# Substitutions in a minibinder against Q56419

Target, UniProt Q56419: MEGRTLEEVQEEVFKRHGVLVPKKELEDLAKALEEAGLLLTEKVEARLKEEEEKLKRERPMRLAGLSYPEGEREARAFLEAFRASYPGEGEEARVLLMPHLEPSRVPEVYGAALAALEKTPPPERIYLVGVAHRPLKEKAAALPVPFQTPFGPALPDLPALQALDALLPFELFNTPLAFREEHSLELPLFFLKGRFPEARVLPLLVARRSPELGEALKVVLRDFPGLLVLAVDLSHVGPRFGDTPLTRTLAEEARRRDLGFLERLAEGEPEAALAFLGANPTRIDGVEVVASLLPLLRERKGKVLAHRLDLEAPTLSAVGAGTLVL

Starting minibinder, 104 residues: SPIEEAKRLIEEAIRLAQEGREEEALEKLKEAIKILIENGASPEEVAEIAFRAAMELVRRGAPPELILRLAKEVARAAEEAGASPETVQKIVIEAYDRIREEVG

Predicted structure:
């Protein structure tokens, strides 16, 4: 009900129009409006249930033709162009941190990830850990179905996913709809599937810090070895994110904070990396993922291959992106 | 005593598993685990029990889905008996490790 009693409505109508509408008619109107709202809710719920059932079989491309090409041939050329945008050499990764920001905004950062993959032996499977942008029923979730790409379906590693689910104190397969539009998996997966077409995937999302996920993944990775990918963006600064307009000083501070975070991760010191961020009010997407995966990041040394603070001139805002190998 | 009752339930669960009566074995095991946790059993003791049951299921050729269901039912029984999420996870990880060591 819109927060007014029927008596209050009746009184207001009488004051304004000189007509006393019988309480019965107001009650009938209120009931009709409730029934119409219930029917609309039922239609929305039925559509969501249908979408959920589709997601139990496969996850279709949502960003083909928008963020990357639909066709396999054009998609292959797209990968080559991104690789070429990073002139450096990669290093072998056991753990790869890469962005999920729109690829055209940070081409050399994605190119650095491709360079790392060139040096990385083809894994049997990829643990792809993104950031949930929709609420999850639990701290983390997975979707154990094929994810479509221009390079063919990325098949789930069902045994590894089932082992992971068994080792968690909550149901891992808990929120299929959260995957429907989740770009933090789709955008990195395009690059990963293009480079490792035969690797199976564990598509994982983190909504909130889950130490339990890290402990379980440590066991599963030991028994089902593969590439661990943290698909995370870095600093979010400026008015689009609730901050003051970006200045040169604030941008340099954000860049230094991103690099300080990445460098501490590269030293095998993930707790120190998180503590370094604790004095900064600026949001970083990667915090919940890193905080969940501490057992997998400790004592792993590596290298920062690329970083960009991508400026959005119209909004006086920016987003940081980086590529780190461990 | 509750500990003796739990022991009888465990022995019955293992016998049922050996006979291929897998659903009945799971129910007896759940009951035993609840009793043990309510009476102060350590995560290691519960993991050993889960390991013994899992090994009988493996020897019988039980489908992987049933073995994974065992892990979930052990976790659920521990939680219902008041174990913390951390304790529940320790139990499951310890049992998994023992199974892996035995199977290779």
């Amino acid at each position: 009900m819109e927060g007014r009693t029927l008596e209050e409505v009746q009184e207001e109508v009488f004051k304004r129009h000189g007509v006393l509408v019988p309480k019965k008619e107001l009650e009938d109107l209120a009931k009709a409006l409730e029934e119409a709202g219930l029917l609309l809710t039922e239609k929305v719920e039925a559509r969501l249930k249908e979408e959920e059932e589709k997601l139990k079989r496969e996850r279709p491309m949502r960003l083909a033709g928008l963020s990357y090409p639909e066709g396999e041939r054009e998609a292959r050329a797209f990968l080559e162009a991104f690789r070429a945008s990073y002139p450096g050499e990669g290093e072998e990764a056991r753990v790869l941190l890469m962005p999920h920001l729109e690829p055209s905004r940070v081409p050399e950062v994605y190119g650095a990830a491709l360079a790392a993959l060139e040096k990385t032996p083809p894994p049997e499977r990829i643990y792809l850990v993104g950031v949930a942008h929709r609420p999850l029923k639990e701290k983390a979730a997975a979707l154990p179905v094929p994810f479509q790409t221009p390079f063919g379906p990325a098949l789930p590693d069902l045994p590894a996913l089932q082992a992971l689910d068994a080792l968690l104190p909550f149901e891992l397969f808990n929120t299929p709809l959260a995957f429907r539009e989740e770009h933090s998996l789709e955008l990195p997966l395009f690059f990963l599937k293009g480079r490792f077409p035969e690797a199976r995937v564990l598509p994982l999302l983190v909504a909130r810090r889950s130490p339990e996920l890290g402990e379980a993944l440590k066991v599963v990775l030991r028994d089902f070895p593969g590439l661990l990918v943290l698909a995370v963006d870095l600093s979010h600064v400026g008015p689009r994110f609730g901050d003051t307009p970006l200045t040169r000083t604030l941008a340099e501070e954000a860049r230094r904070r991103d690099l300080g975070f990445l460098e501490r991760l590269a030293e095998g010191e993930p707790e120190a990396a998180l503590a370094f961020l604790g004095a900064n009010p600026t949001r970083i997407d990667g915090v919940e993922v890193v905080a969940s995966l501490l057992p997998l990041l400790r004592e792993r040394k590596g290298k920062v291959l690329a970083h960009r603070l991508d400026l959005e001139a119209p909004t006086l805002s920016a987003v940081g992106a980086g590529t780190l190998v461990l | 005593s509750p500990i003796e009752e739990a022991k009888r339930l465990i022995e019955e669960a293992i016998r049922l598993a050996q006979e291929g009566r897998e659903e009945e074995a799971l129910e007896k095991l759940k009951e035993a685990i609840k009793i043990l946790i309510e009476n102060g059993a350590s995560p290691e003791e519960v993991a050993e029990i889960a390991f013994r049951a899992a090994m009988e299921l493996v020897r019988r050729g039980a489908p992987p889905e049933l073995i994974l269901r065992l892990a979930k039912e052990v976790a659920r029984a521990a939680e219902e008996a008041g174990a913390s999420p951390e304790t529940v996870q320790k139990i499951v990880i310890e049992a998994y490790d023992r199974i892996r060591e035995e199977v290779g």

The target site comprised a helical stretch from Gln162 to Leu167, the loop from Leu168 to Glu171, and a helical face from Glu212 to Asp223, followed by Phe224. It mixed nonpolar residues, including Ala166, Leu167, Pro169 and Val219, with several acidic side chains and Arg222. All structures and binding effects were computed, and none was tested experimentally.

## Mutant 1

The combination p.Ala71Val + p.Gln89Phe + p.Val92Ala seemed to leave predicted affinity as poor as before. It enlarged a side chain on binder helix 4 and redistributed bulk on helix 5, but neither this mutant nor the starting design docked convincingly. The starting design remained the current lead.

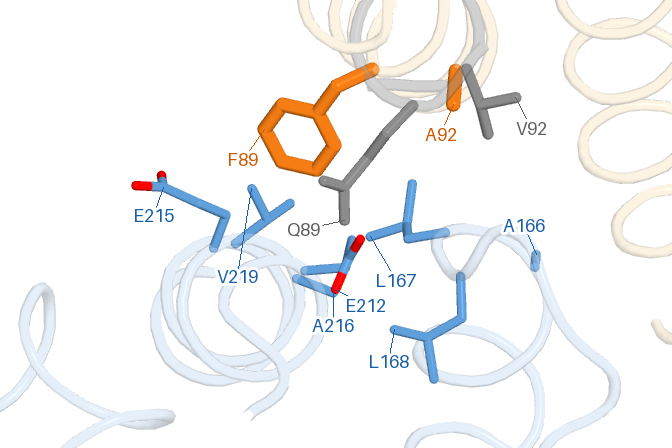
Binder p.Gln89Phe + p.Val92Ala, with old side chains in gray, new ones in orange, and target residues including Leu167, Glu212 and Val219 in blue. Each close-up shows one of several predicted models, with close polar atoms joined by dashes; the text goes by what most predictions agree on, which may be fewer bonds.

## Mutant 2

Relative to the current lead, p.Lys72Thr + p.Gln89Arg + p.Arg100Gly seemed to leave modeled complex formation equally unfavorable. Two positive charges were removed and one added, with no reliable binding mode to interpret. These substitutions were dropped.

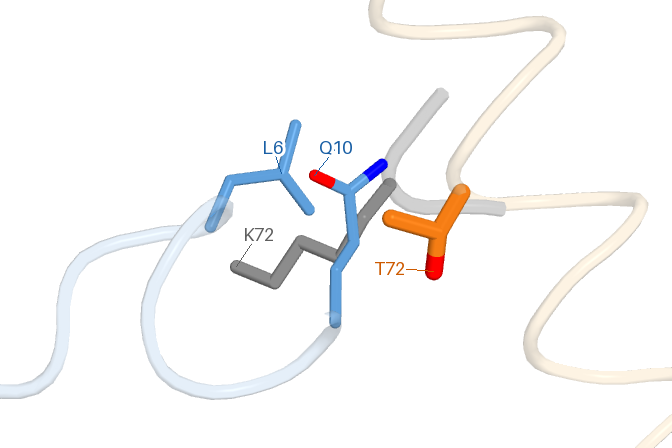
Binder p.Lys72Thr with target Leu6 and Gln10, the earlier binder superposed on the new pose.

## Mutant 3

Against the current lead, p.Ala71Val + p.Val92Ala + p.Val103Arg won on predicted affinity and took its place. A defined interface appeared, with binder Val71 against target Ala166 and binder Ala92 against target Leu167. Binder Arg103 found no lasting partner. The smaller side chain at 92 may have let helix 5 approach more closely, although this mutant alone could not separate the substitutions.

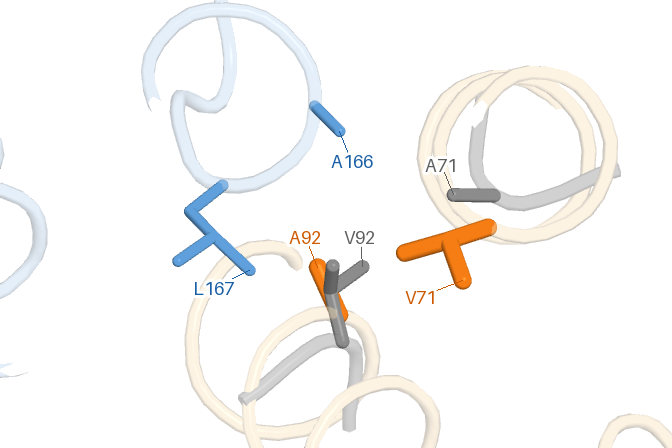
Binder p.Ala71Val + p.Val92Ala with target Ala166 and Leu167.

## Mutant 4

The p.Leu68Tyr + p.Gln89Arg + p.Arg103Val mutant probably bound less tightly than the current lead in the modeling, and was set aside. Binder Leu68 had rested on target Gln162, Ala163 and Ala166, while binder Gln89 had hydrogen-bonded to the backbone of target Leu167 and Glu212. With larger side chains at both positions, the placement became uncertain, and no single substitution could be blamed.

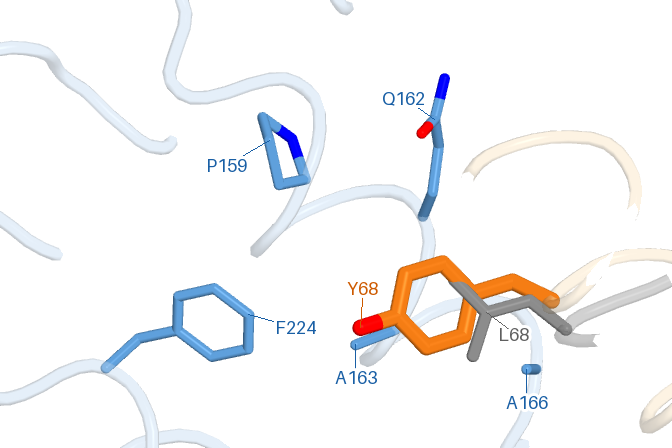
Binder p.Leu68Tyr with target residues including Gln162, Ala163 and Ala166.

## Mutant 5

Compared with the current lead, p.Val71Ala + p.Arg103Val was predicted to preserve affinity. Binder positions 68, 71 and 72 lost their packing against target Ala166, and Leu68 also left target Ala163, while binder Tyr96 gained contact with target Asp223. The current lead was retained. Because this mutant differed from the start only by p.Val92Ala, that substitution appeared sufficient for the earlier gain.

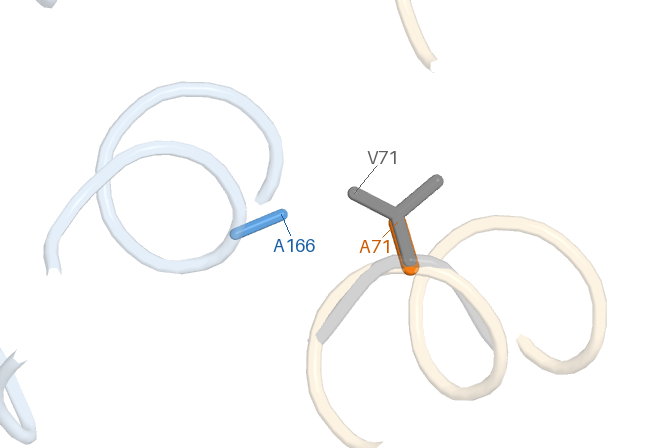
Binder p.Val71Ala with target Ala166.

## Mutant 6

The pair p.Gln89Arg + p.Arg103Val seemed to enhance predicted affinity, and this mutant became the current lead. Binder Arg89 lay against target Glu215, giving up the glutamine's backbone hydrogen bonds, and position 103 still had no stable contact. Packing against target Ala163 and Pro169 was also lost. A positive charge may have suited this acidic neighborhood, but the contacts did not explain the gain.

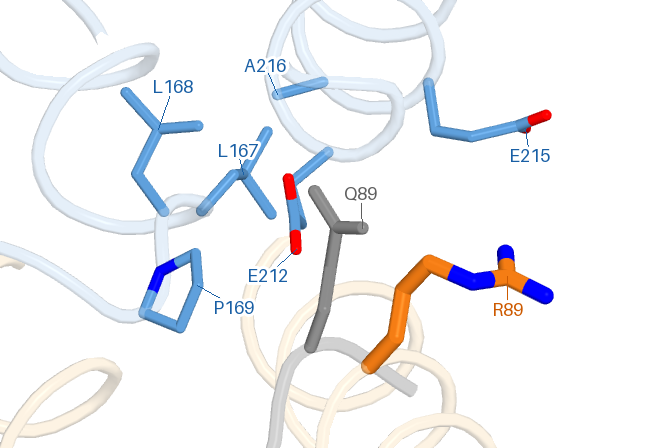
Binder p.Gln89Arg with target residues including Leu167, Glu212 and Glu215.

## Mutant 7

Relative to the current lead, p.Glu65Asn + p.Lys72His seemed to strongly disfavor modeled complex formation and was discarded. Binder Glu65 had only grazed target Gln162. Binder Lys72, however, had formed a salt bridge with target Asp165 and hydrogen bonds to the backbone of Asp165, Leu168 and Phe170. The mutant had no dependable pose, plausibly because histidine, shorter and mostly neutral, could not replace that ammonium group.

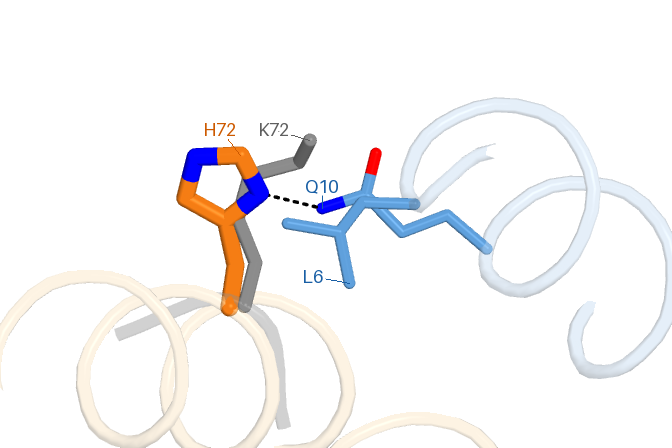
Binder p.Lys72His with target Leu6 and Gln10, the earlier binder superposed on the new pose.

## Mutant 8

Against the current lead, p.Lys72Ile lost heavily on predicted affinity and was not kept. This substitution alone left the binder without a defined position. Isoleucine offered neither a charge nor a side-chain hydrogen-bond donor, supporting the inference that the lysine's polar network anchored helix 4.

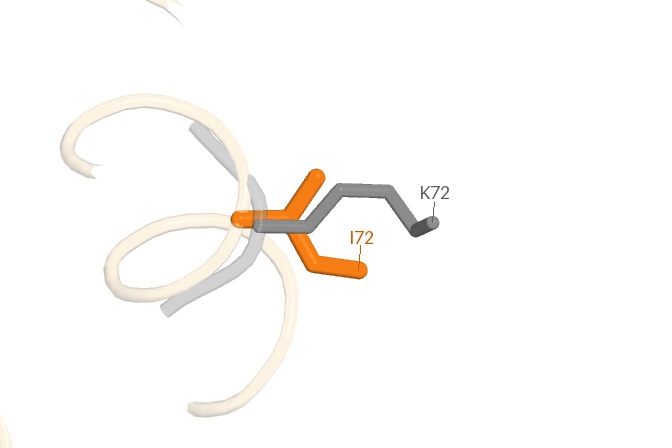
Binder p.Lys72Ile, the earlier binder superposed on the new pose, with no target residue within drawing range.

## Mutant 9

The p.Leu68Tyr + p.Glu86Arg + p.Arg89Trp mutant was computed to bind far less tightly than the current lead, which stayed. Binder Leu68 had touched target Gln162 and binder Arg89 target Glu215, whereas binder Glu86 had no consistent partner. Two bulky aromatics might have crowded the interface, but the docking was too uncertain to tell.

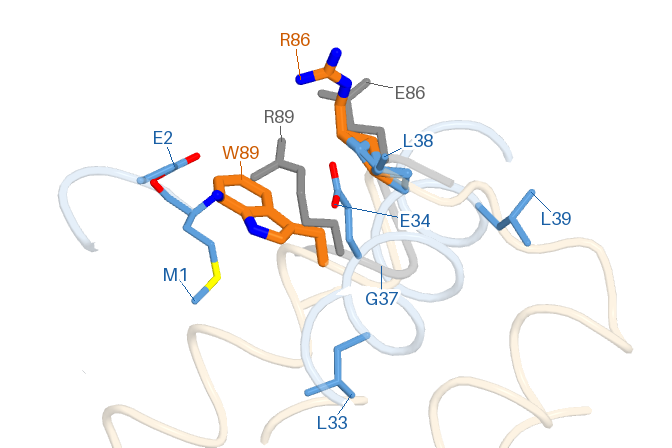
Binder p.Glu86Arg + p.Arg89Trp with target residues including Met1, Glu34 and Leu38, the earlier binder superposed on the new pose.

## Mutant 10

Compared with the current lead, p.Leu68Tyr + p.Glu79Arg + p.Arg89Ile was predicted to reduce affinity sharply and was dropped. It replaced the same two contacting residues and reversed a charge at binder position 79, which had not engaged the target steadily. No credible complex emerged, so the cause remained unresolved.

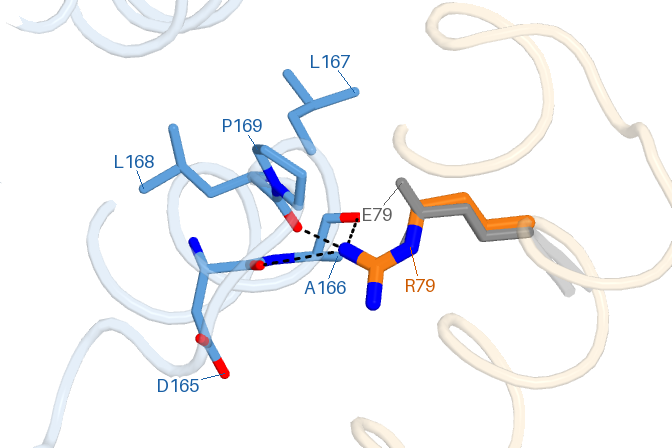
Binder p.Glu79Arg with target Asp165 through Pro169, the earlier binder superposed on the new pose.

## Mutant 11

The pair p.Arg89Gln + p.Arg100Lys seemed to enhance predicted affinity greatly, making this mutant the current lead. Binder Gln89 left target Glu215 and recovered its hydrogen bonds to the backbone of target Leu167 and Glu212. Binder Pro85 and Val88 again met target Pro169, and target Ala163 exchanged binder Tyr96 for Leu68. Binder Lys100 kept the arginine's packing against target Asp223 but lost its salt bridge. Helix 5 may have seated better, though neither substitution could be credited alone.

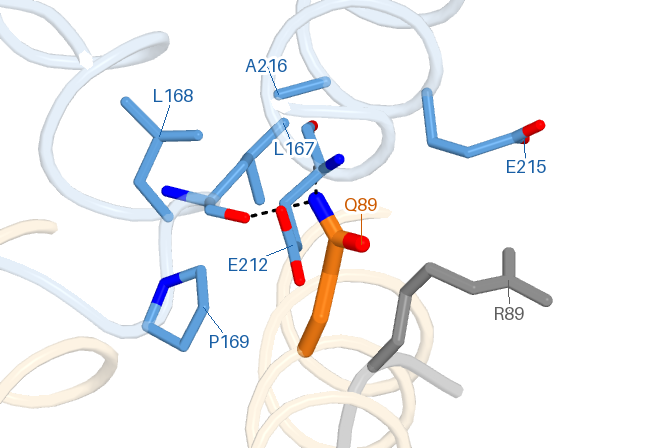
Binder p.Arg89Gln with target residues including Leu167, Pro169 and Glu212.

## Mutant 12

Relative to the current lead, p.Lys100Arg + p.Val103Trp seemed to disfavor modeled complex formation and was rejected. Binder Arg100 restored the salt bridge to target Asp223 but also approached the positive charge of target Arg222. Binder Trp103, like the valine, made no persistent contact. Repulsion may have contributed, although an effect of the tryptophan could not be excluded.

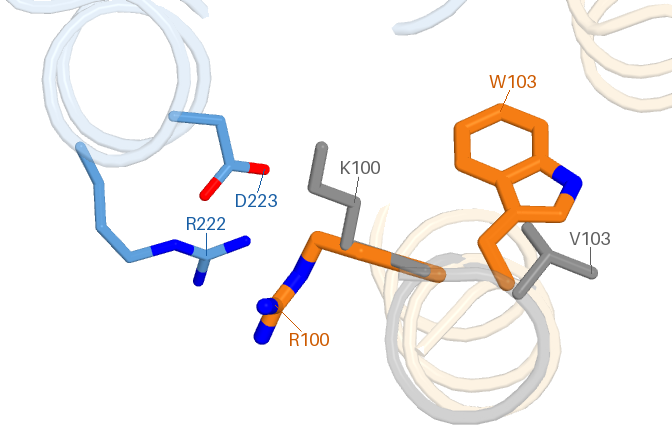
Binder p.Lys100Arg + p.Val103Trp with target Arg222 and Asp223.

## Mutant 13

Against the current lead, p.Ile99Trp + p.Lys100Arg lost slightly on predicted affinity and was not carried forward. Neither side chain at binder position 99 engaged the target steadily. Binder Arg100 again bridged to target Asp223, this time without the close approach to Arg222, so the contacts left the small loss unexplained.

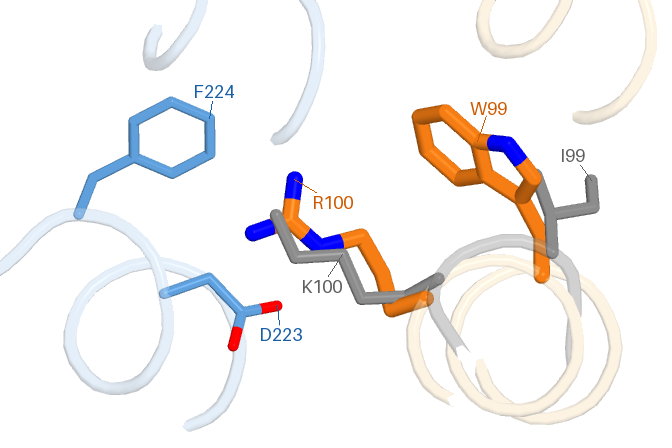
Binder p.Ile99Trp + p.Lys100Arg with target Asp223 and Phe224.

## Mutant 14

The p.Leu68Tyr mutant was expected to bind about as tightly as the current lead, which was retained. Binder Tyr68 kept contact with target Gln162 and Ala163 but lost Ala166. Binder Glu65 settled against target Gln162, while binder Glu73 neared the like-charged target Glu171. Tyrosine was thus tolerated alongside binder Gln89 and Lys100, whereas comparing mutants 4 and 6 suggested a cost with arginine at both positions.

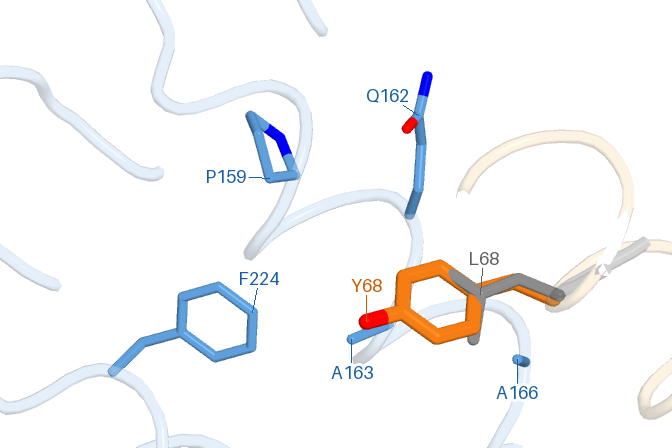
Binder p.Leu68Tyr with target Pro159, Gln162, Ala163, Ala166 and Phe224.

## The best design and what the target favored

Mutant 11 was the best overall, with far better predicted binding than the start, from which it differed by p.Ala71Val + p.Val92Ala + p.Arg100Lys.

Final sequence: SPIEEAKRLIEEAIRLAQEGREEEALEKLKEAIKILIENGASPEEVAEIAFRAAMELVRRGAPPELILRLVKEVARAAEEAGASPETVQKIAIEAYDRIKEEVG

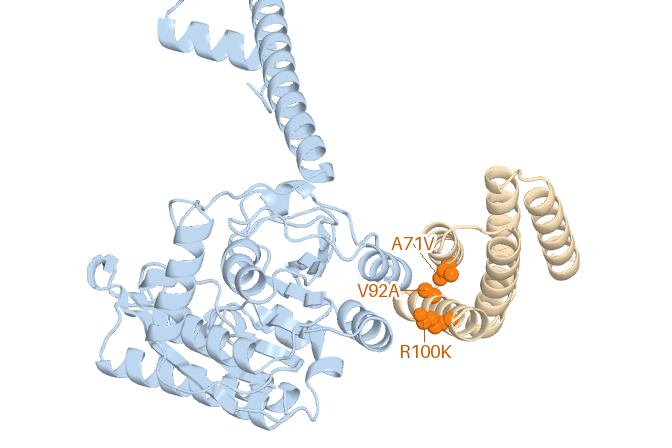
The whole final complex, with the target pale blue, the binder pale orange and side chains differing from the start as orange spheres.

The predictions most clearly favored two binder features: a small side chain at 92 against target Leu167, and lysine at 72 to reach target Asp165 and the adjoining loop backbone. Glutamine at binder position 89, bonded to the target backbone, did best together with lysine at 100, although Arg89 was also accommodated.

Nonpolar packing came from binder Leu68 around target Ala163 and Ala166, binder Pro85 and Val88 on target Pro169, and binder Ile93 and Tyr96 on target Leu167 and Val219. Tyr96 also hydrogen-bonded to target Asp223, and binder Asp97 paired with target Arg222. Of these supporting positions, only 68 was varied.

The predictions argued against replacing binder Lys72 or returning to valine at 92. More tentatively, since these substitutions came only in combinations, they disfavored bulky hydrophobic residues at 89 and arginine at 100 with tryptophan at 99 or 103.